# Side-chain swaps in a minibinder against a bacterial orphan protein

The target was an orphan protein from bacteria.

Target sequence: MCQEDNMEYSPLLEVQDQTLIITQSTLSELKSFKGSDLFAELPGSVPNEKQLLTKTLESILDTLINGLLQNPSKFWVMETFLPELEIMEMQDTEAKEHFGDHLEIIMDILNIESSDGLLSYYL

Starting binder sequence: SIPTAVAAVLNELQIFVRRWEPRLNPEEKQILIDETEQLLSDMAEIVREAKPENEKESIAKLRRAMRSFAFRFKIKLAAHRAQ

Structure prediction before any mutation:
């Protein structure tokens, strides 16, 4: 039984939805970002961290690339971020910072100016 | 637009303060105040340097300033609590 405590708060409650303009150029930018050297700034001495960050970010990118035309919504994008943000919450501070930087690139591609505090809650 | 991006950062700041302030003692509230002052200073500088040809970059800097604020606050809070 977790009715009252579990239903009191989610950081998604703060997200104000926004209809996104999704074009083929938008999808091409996301695909180009996915194909780039993700997390290139990480030192070569932390290959397992880079692999985790890359895999986590690629999961988001795949979902967005396949679903944005059907779901052109800021709220849907933030919902897509959420499970991966929950994974990243358990990582060290440097990993969180790099992951946040990459999510902000995605937000920039999508013309989302703010996560309404979703990123700062987990990262 | 730059004014819209500033408003977005201020909204995020309000949410952040609302979440954290009730969980802070007076010394920790001072850390939050000091980092907020730094954020506002950083935003003012970004706005002063903004031009039509660098608007997208300036908006990204504003968003980054908010994340840097959140990071600095959390690190300083953790260090203070570890004393």
């Amino acid at each position: 039984m977790c009715q009252e405590d579990n239903m009191e708060y989610s950081p998604l409650l703060e997200v104000q939805d926004q209809t996104l303009i999704i074009t083929q150029s938008t999808l091409s930018e996301l695909k180009s970002f996915k194909g780039s050297d993700l997390f290139a700034e990480l030192p070569g001495s932390v290959p397992n961290e880079k692999q985790l960050l890359t895999k986590t970010l690629e999961s988001i990118l795949d979902t967005l690339i396949n679903g944005l035309l059907q779901n052109p919504s800021k709220f849907w994008v933030m919902e897509t971020f959420l499970p991966e943000l929950e994974i990243m919450e358990m990582q060290d501070t440097e990993a969180k910072e790099h992951f946040g930087d990459h999510l902000e690139i995605i937000m920039d591609i999508l013309n989302i100016e703010s996560s309404d505090g979703l990123l700062s809650y987990y990262l | 637009s730059i004014p819209t991006a500033v408003a977005a950062v201020l909204n995020e700041l309000q949410i952040f303060v609302r979440r954290w302030e009730p969980r802070l003692n007076p010394e920790e509230k001072q850390i939050l105040i000091d980092e907020t002052e730094q954020l506002l200073s950083d935003m003012a500088e970004i706005v002063r340097e903004a031009k039509p040809e660098n608007e997208k970059e300036s908006i990204a800097k504003l968003r980054r300033a908010m994340r840097s604020f959140a990071f600095r606050f959390k690190i300083k809070l953790a260090a203070h609590r570890a004393q």

All structures and binding outcomes described here were predicted by computation, and none was measured.

## Helix 3 near target Glu104 and Asp108

Trial 1 was R63Y, and predicted affinity fell sharply. The binder's Arg63 had rested against target Glu104 and hydrogen-bonded to the backbone of Ile112 and Glu113. With tyrosine, no reliable complex emerged. A rigid, neutral ring probably suited this acidic patch less than a flexible cation did. The starting design remained the parent.

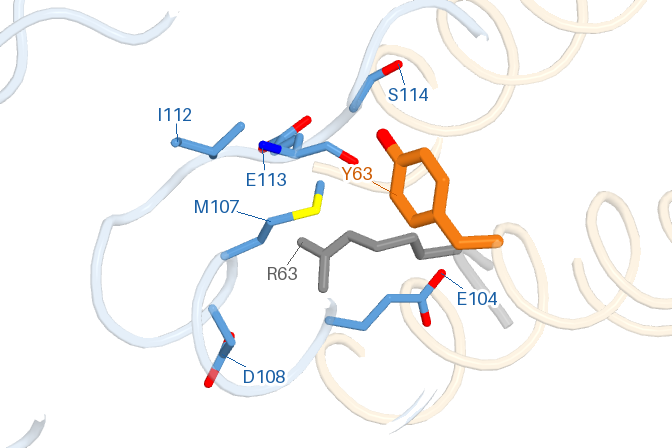
R63Y near target Glu104, Ile112 and Glu113, with the old side chain gray, the new one orange and target residues blue. Throughout, dashed lines are the polar contacts of just the one model drawn; the text follows the consensus of the predictions, so the two can differ.

Once K56G was introduced in trial 2, the design became a weaker binder in the prediction, and the swap was dropped. Binder Lys56 had no consistent target contact and the variant's placement was uncertain, so contacts did not explain the loss. Glycine may have loosened helix 3, or the missing charge may have reduced attraction to the acidic target.

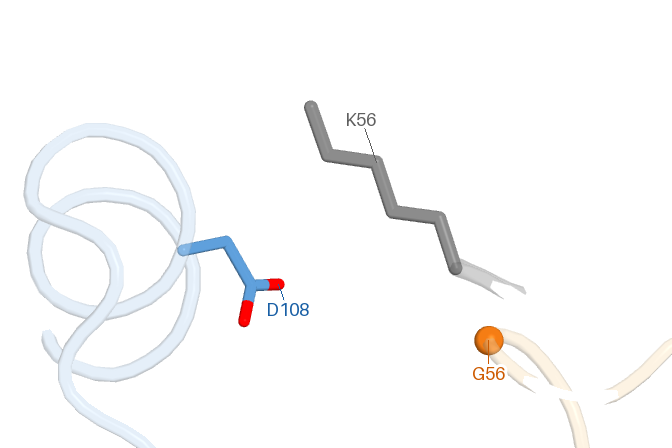
K56G, shown with target Asp108.

## Across helices 1 and 3

With R19Y built into helix 1 in trial 3, the target was predicted to find the binder a much tighter partner. Binder Arg19 had lain against target Tyr9 and Tyr121, hydrogen-bonding to Tyr9 and the Gly117 backbone. Tyr19 stayed against both rings and bonded to Tyr121 instead, while binder Glu12 gained contact with target Gly117. An aromatic ring with a polar tip seemed to suit this site. This variant became the parent.

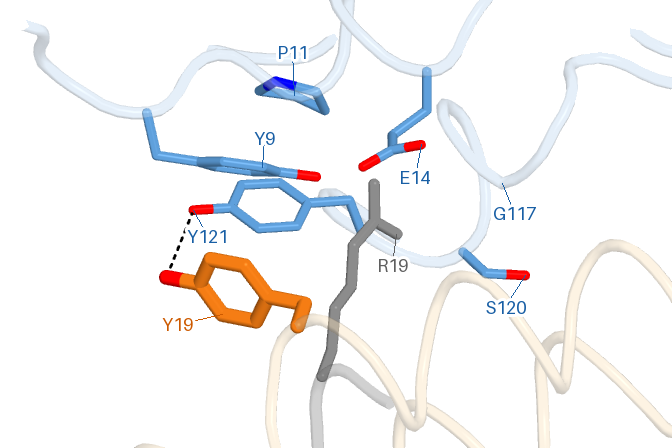
R19Y among target Tyr9, Gly117 and Tyr121.

When T4K and R64Y entered the parent together in trial 4, modelled binding held about steady. On helix 1, Lys4 kept threonine's contact with target Glu113 and added a salt bridge. On helix 3, Tyr64 traded arginine's salt bridges to target Glu97 and Asp101 for a hydrogen bond to Glu97. Binder Arg67 also gained contact with target Leu119. Gain and loss may have cancelled, or both may have been minor. Neither swap was kept.

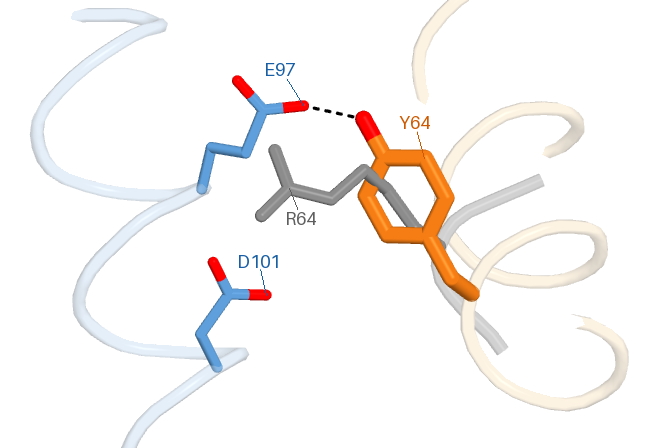
R64Y beside target Glu97 and Asp101.

Predicted affinity for the K74Y variant, trial 5, dropped steeply. Lys74, on binder helix 3, had hydrogen-bonded to the backbone of target Ser120 and Tyr121. Tyrosine leaned against Tyr121 and kept that backbone bond, but lost the one to Ser120. Binder Tyr19 also lost its bond to target Tyr121, suggesting that the new ring disturbed their shared site. Lys74 stayed.

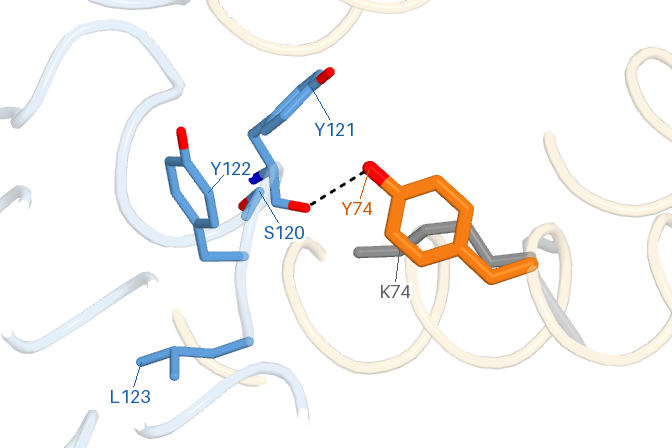
K74Y beside target Ser120 and Tyr121.

Once R67L was made in trial 6, the binder was predicted to be far weaker. From helix 3, Arg67 had formed salt bridges with target Asp101 and Glu104, touched Gly100 and hydrogen-bonded to the Glu97 backbone. Leucine contacted target Leu119 and Ser120 instead, and binder Arg64 lost its bridge to target Glu97. Nonpolar contact apparently could not replace the charged network, and the swap was discarded.

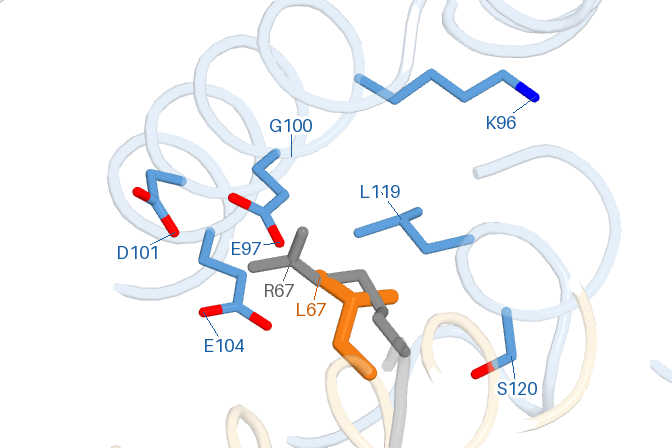
R67L among target Glu97, Asp101, Glu104, Leu119 and Ser120.

I15Y, in trial 7, gave the target a much looser predicted partner. Ile15, on binder helix 1, had sat against target Glu14 and Asp116, whereas the tyrosine variant could not be placed with confidence. The larger ring may not have fitted the space that the compact, branched side chain occupied. The parent kept isoleucine.

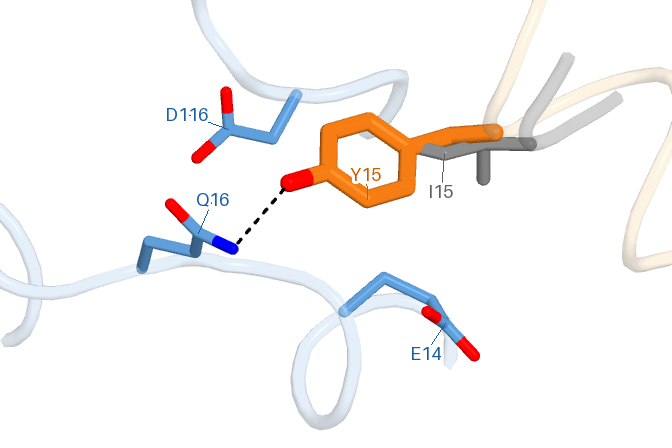
I15Y near target Glu14, Gln16 and Asp116.

When E12K was introduced in trial 8, computed binding declined severely. Glu12, on binder helix 1, had hydrogen-bonded to target Ser114 and lain along Asp116 and Gly117. The variant had no dependable binding position and was set aside. Lysine's charged amine cannot accept a hydrogen bond as a carboxylate can, which may explain the loss even against so acidic a target.

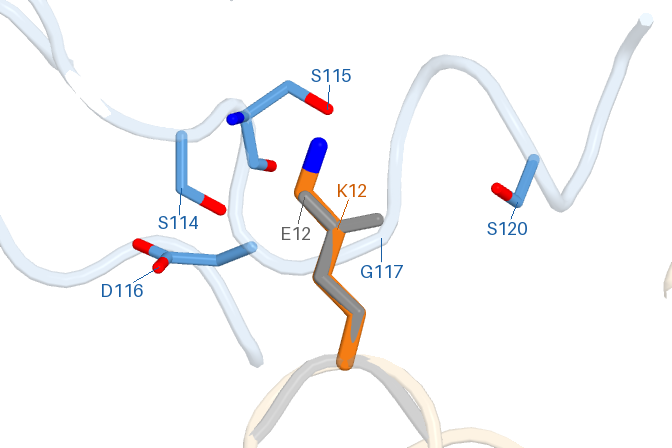
E12K laid onto the parent's pose, near target Ser114, Asp116 and Gly117.

Predicted affinity went far down with R63E in trial 9. In this parent, Arg63 on helix 3 touched target Glu104, formed a salt bridge with Asp108 and bonded to the Glu113 backbone. Glutamate gave no convincing complex, plausibly because these acids repelled it. Like tyrosine earlier, it removed the positive charge, and it was not kept.

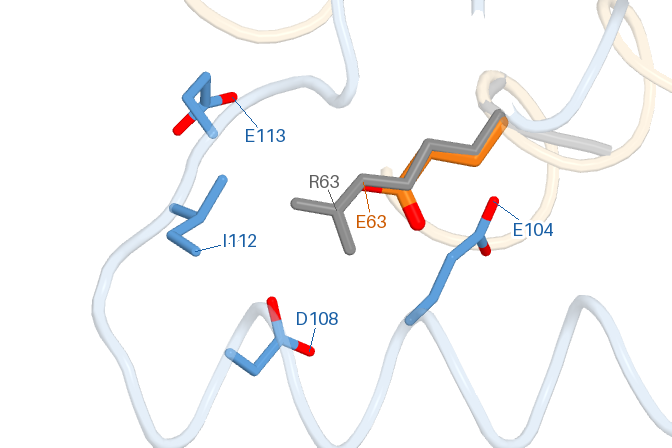
R63E laid onto the parent's pose, near target Glu104, Asp108 and Glu113.

Once Y19M was placed in helix 1 in trial 10, the modelled binder became much weaker. Methionine still touched target Tyr9 and Tyr121 but lacked the hydrogen bond to Tyr121. Arginine had also reached both rings, so contact alone seemed insufficient, and tyrosine's advantage probably lay in its flat ring, its hydroxyl or both. Tyr19 was retained.

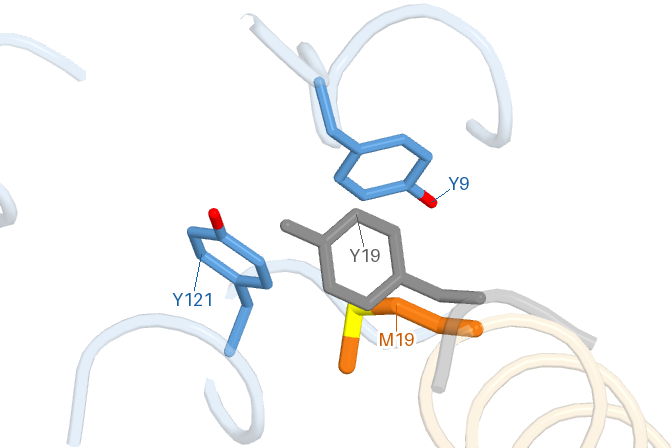
Y19M beside target Tyr9 and Tyr121.

With F71V engineered into helix 3 in trial 11, the target was expected to find an essentially unchanged partner. Binder Phe71 had rested on target Thr93, while the smaller valine only grazed Thr93 and Leu123. The ring therefore appeared to contribute little here. With no gain, the parent stayed as it was.

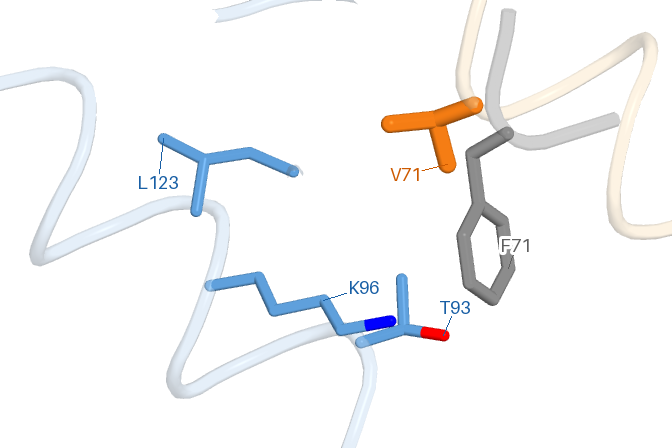
F71V near target Thr93, Lys96 and Leu123.

When R67V went into the parent in trial 12, predicted binding declined heavily. Valine had neither the reach nor the charge for the salt bridges from helix 3 to target Asp101 and Glu104, and the binder's position became uncertain. As with leucine, a nonpolar group seemed a poor match, and valine's low helix propensity may have added to the cost. Arg67 stayed.

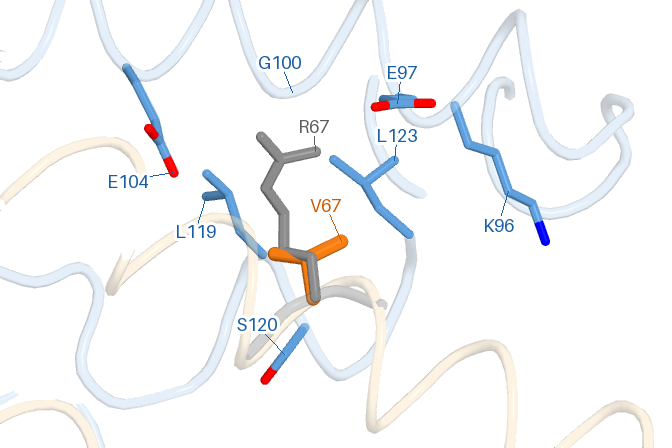
R67V among target Glu97, Gly100, Glu104 and Leu119.

Predicted affinity for the A8N variant, trial 13, went up. Ala8, on binder helix 1, had only brushed target Glu113 and Ser114. Asparagine settled against Ser114, although binder Thr4 lost contact with target Glu113. A somewhat longer, polar side chain probably fitted this loop better, though no new hydrogen bond was seen. A8N joined R19Y in the parent.

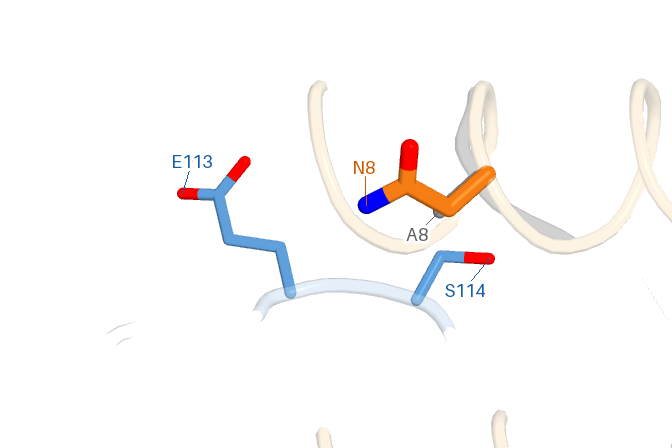
A8N beside target Glu113 and Ser114.

## Around the target surface from Thr93 to Asp108

Once E55P and F71M were introduced together into helix 3 in trial 14, the design became a tighter predicted binder. Position 55 made no lasting target contact as either residue. Met71 kept the contacts that phenylalanine had in this parent, with target Thr93 and Lys96, and added Glu97. Its flexible chain may have followed the surface better, or E55P may have helped by removing a negative charge or altering the backbone. Neither swap was tested alone, and both were carried forward.

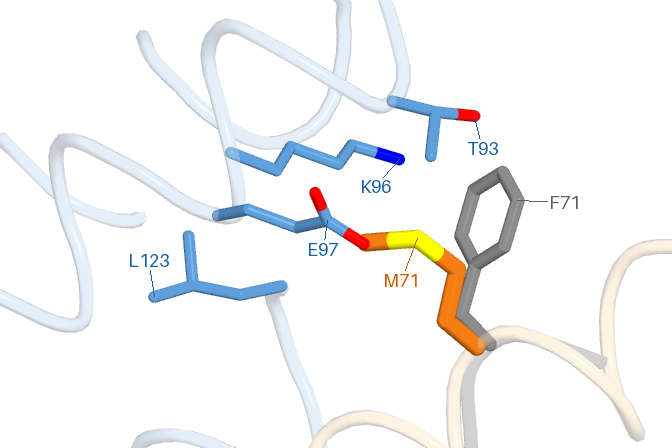
F71M near target Thr93, Lys96 and Glu97.

R67K, in trial 15, left the target with a far looser partner in the prediction. Binder Lys67 preserved the salt bridges to target Asp101 and Glu104, but lost the Glu97 backbone bond and the contacts with Gly100 and Leu119. Taken with leucine and valine, this suggested that the site needed arginine's broad, hydrogen-bonding guanidinium group as well as its charge. The swap was not kept.

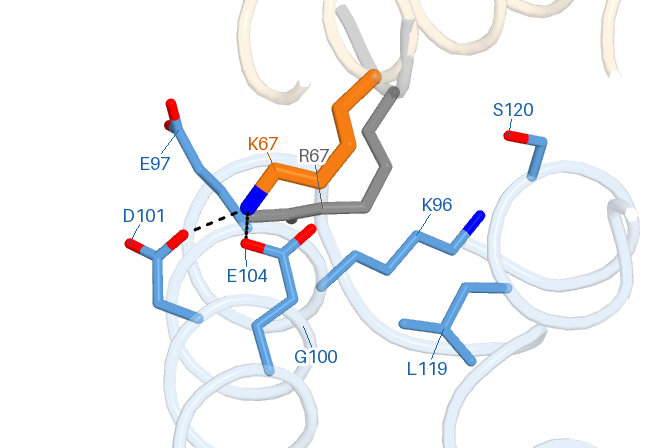
R67K among target Glu97, Gly100, Asp101, Glu104 and Leu119.

When F16N and R63K were combined in trial 16, computed binding fell greatly. On helix 1, Asn16 made a hydrogen bond to target Ser120, which phenylalanine had only skimmed. On helix 3, Lys63 kept arginine's contact with target Glu104 and its bridge to Asp108, but binder Arg67 lost its bond to the target's Glu97 backbone. These modest changes did not fully explain the drop, which could not be assigned to either swap. Both were discarded.

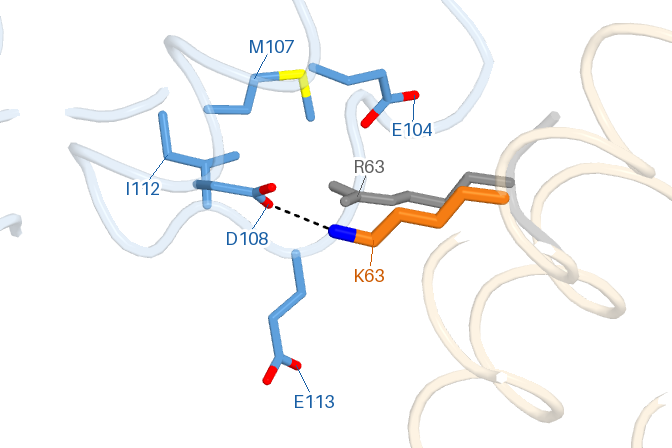
R63K near target Glu104, Asp108 and Glu113.

Predicted affinity went down for trial 17, which paired R64E and M71E on helix 3. Binder Arg64 had formed a salt bridge with target Asp101, whereas Glu64 put negative charge close to both Glu97 and Asp101. Binder Glu71 touched and hydrogen-bonded to target Thr93 but lost Lys96 and Glu97, and binder Arg67 came away from target Leu119. Repulsion was a plausible cause, though the swaps were not separated. The parent stood.

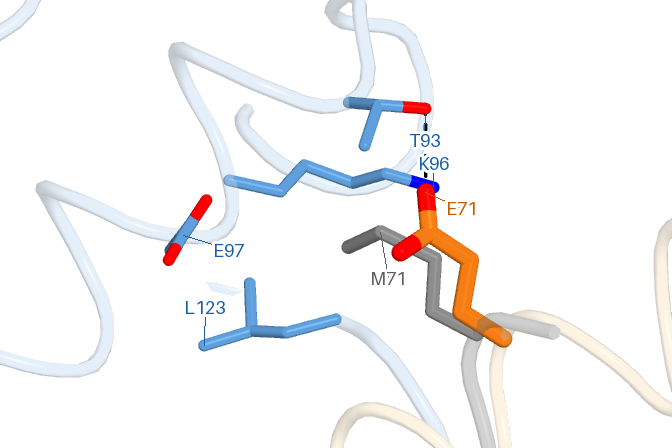
M71E near target Thr93, Lys96 and Glu97.

## The whole interface

The best design in the series came from trial 14. It carried A8N, R19Y, E55P and F71M, had a confidently modelled interface and was predicted to bind far better than the start.

Final binder sequence: SIPTAVANVLNELQIFVRYWEPRLNPEEKQILIDETEQLLSDMAEIVREAKPENPKESIAKLRRAMRSFAMRFKIKLAAHRAQ

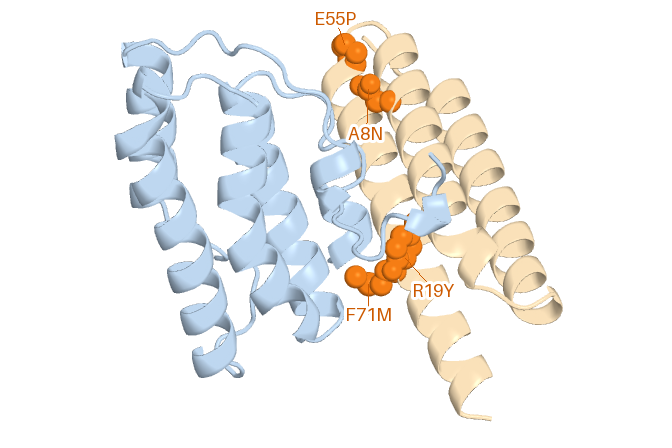
The final complex, with the target pale blue, the binder pale orange and side chains that differ from the start as orange spheres.

On binder helix 1, the predictions favored tyrosine at 19 against target Tyr9 and Tyr121, glutamate at 12 and asparagine at 8 along the target's Ser114 loop, and compact isoleucine at 15. Binder Arg18 formed a salt bridge with target Glu14 but was never varied.

On helix 3, they favored arginines at 63 and 67 facing target Asp101, Glu104 and Asp108, and lysine at 74 reaching the target backbone at Ser120 and Tyr121. Position 71 tolerated a smaller nonpolar side chain, and methionine there was favored in combination with Pro55. Arg64 appeared more replaceable, although it was changed only in paired swaps.

The predictions argued against tyrosine at 15, 63 or 74, charge reversal at 12 or 63, methionine at 19, glycine at 56 and, less certainly, acids at 64 and 71. Positive charge was favored only in the appropriate place and shape: at 67, neither nonpolar side chains nor even lysine could stand in for arginine.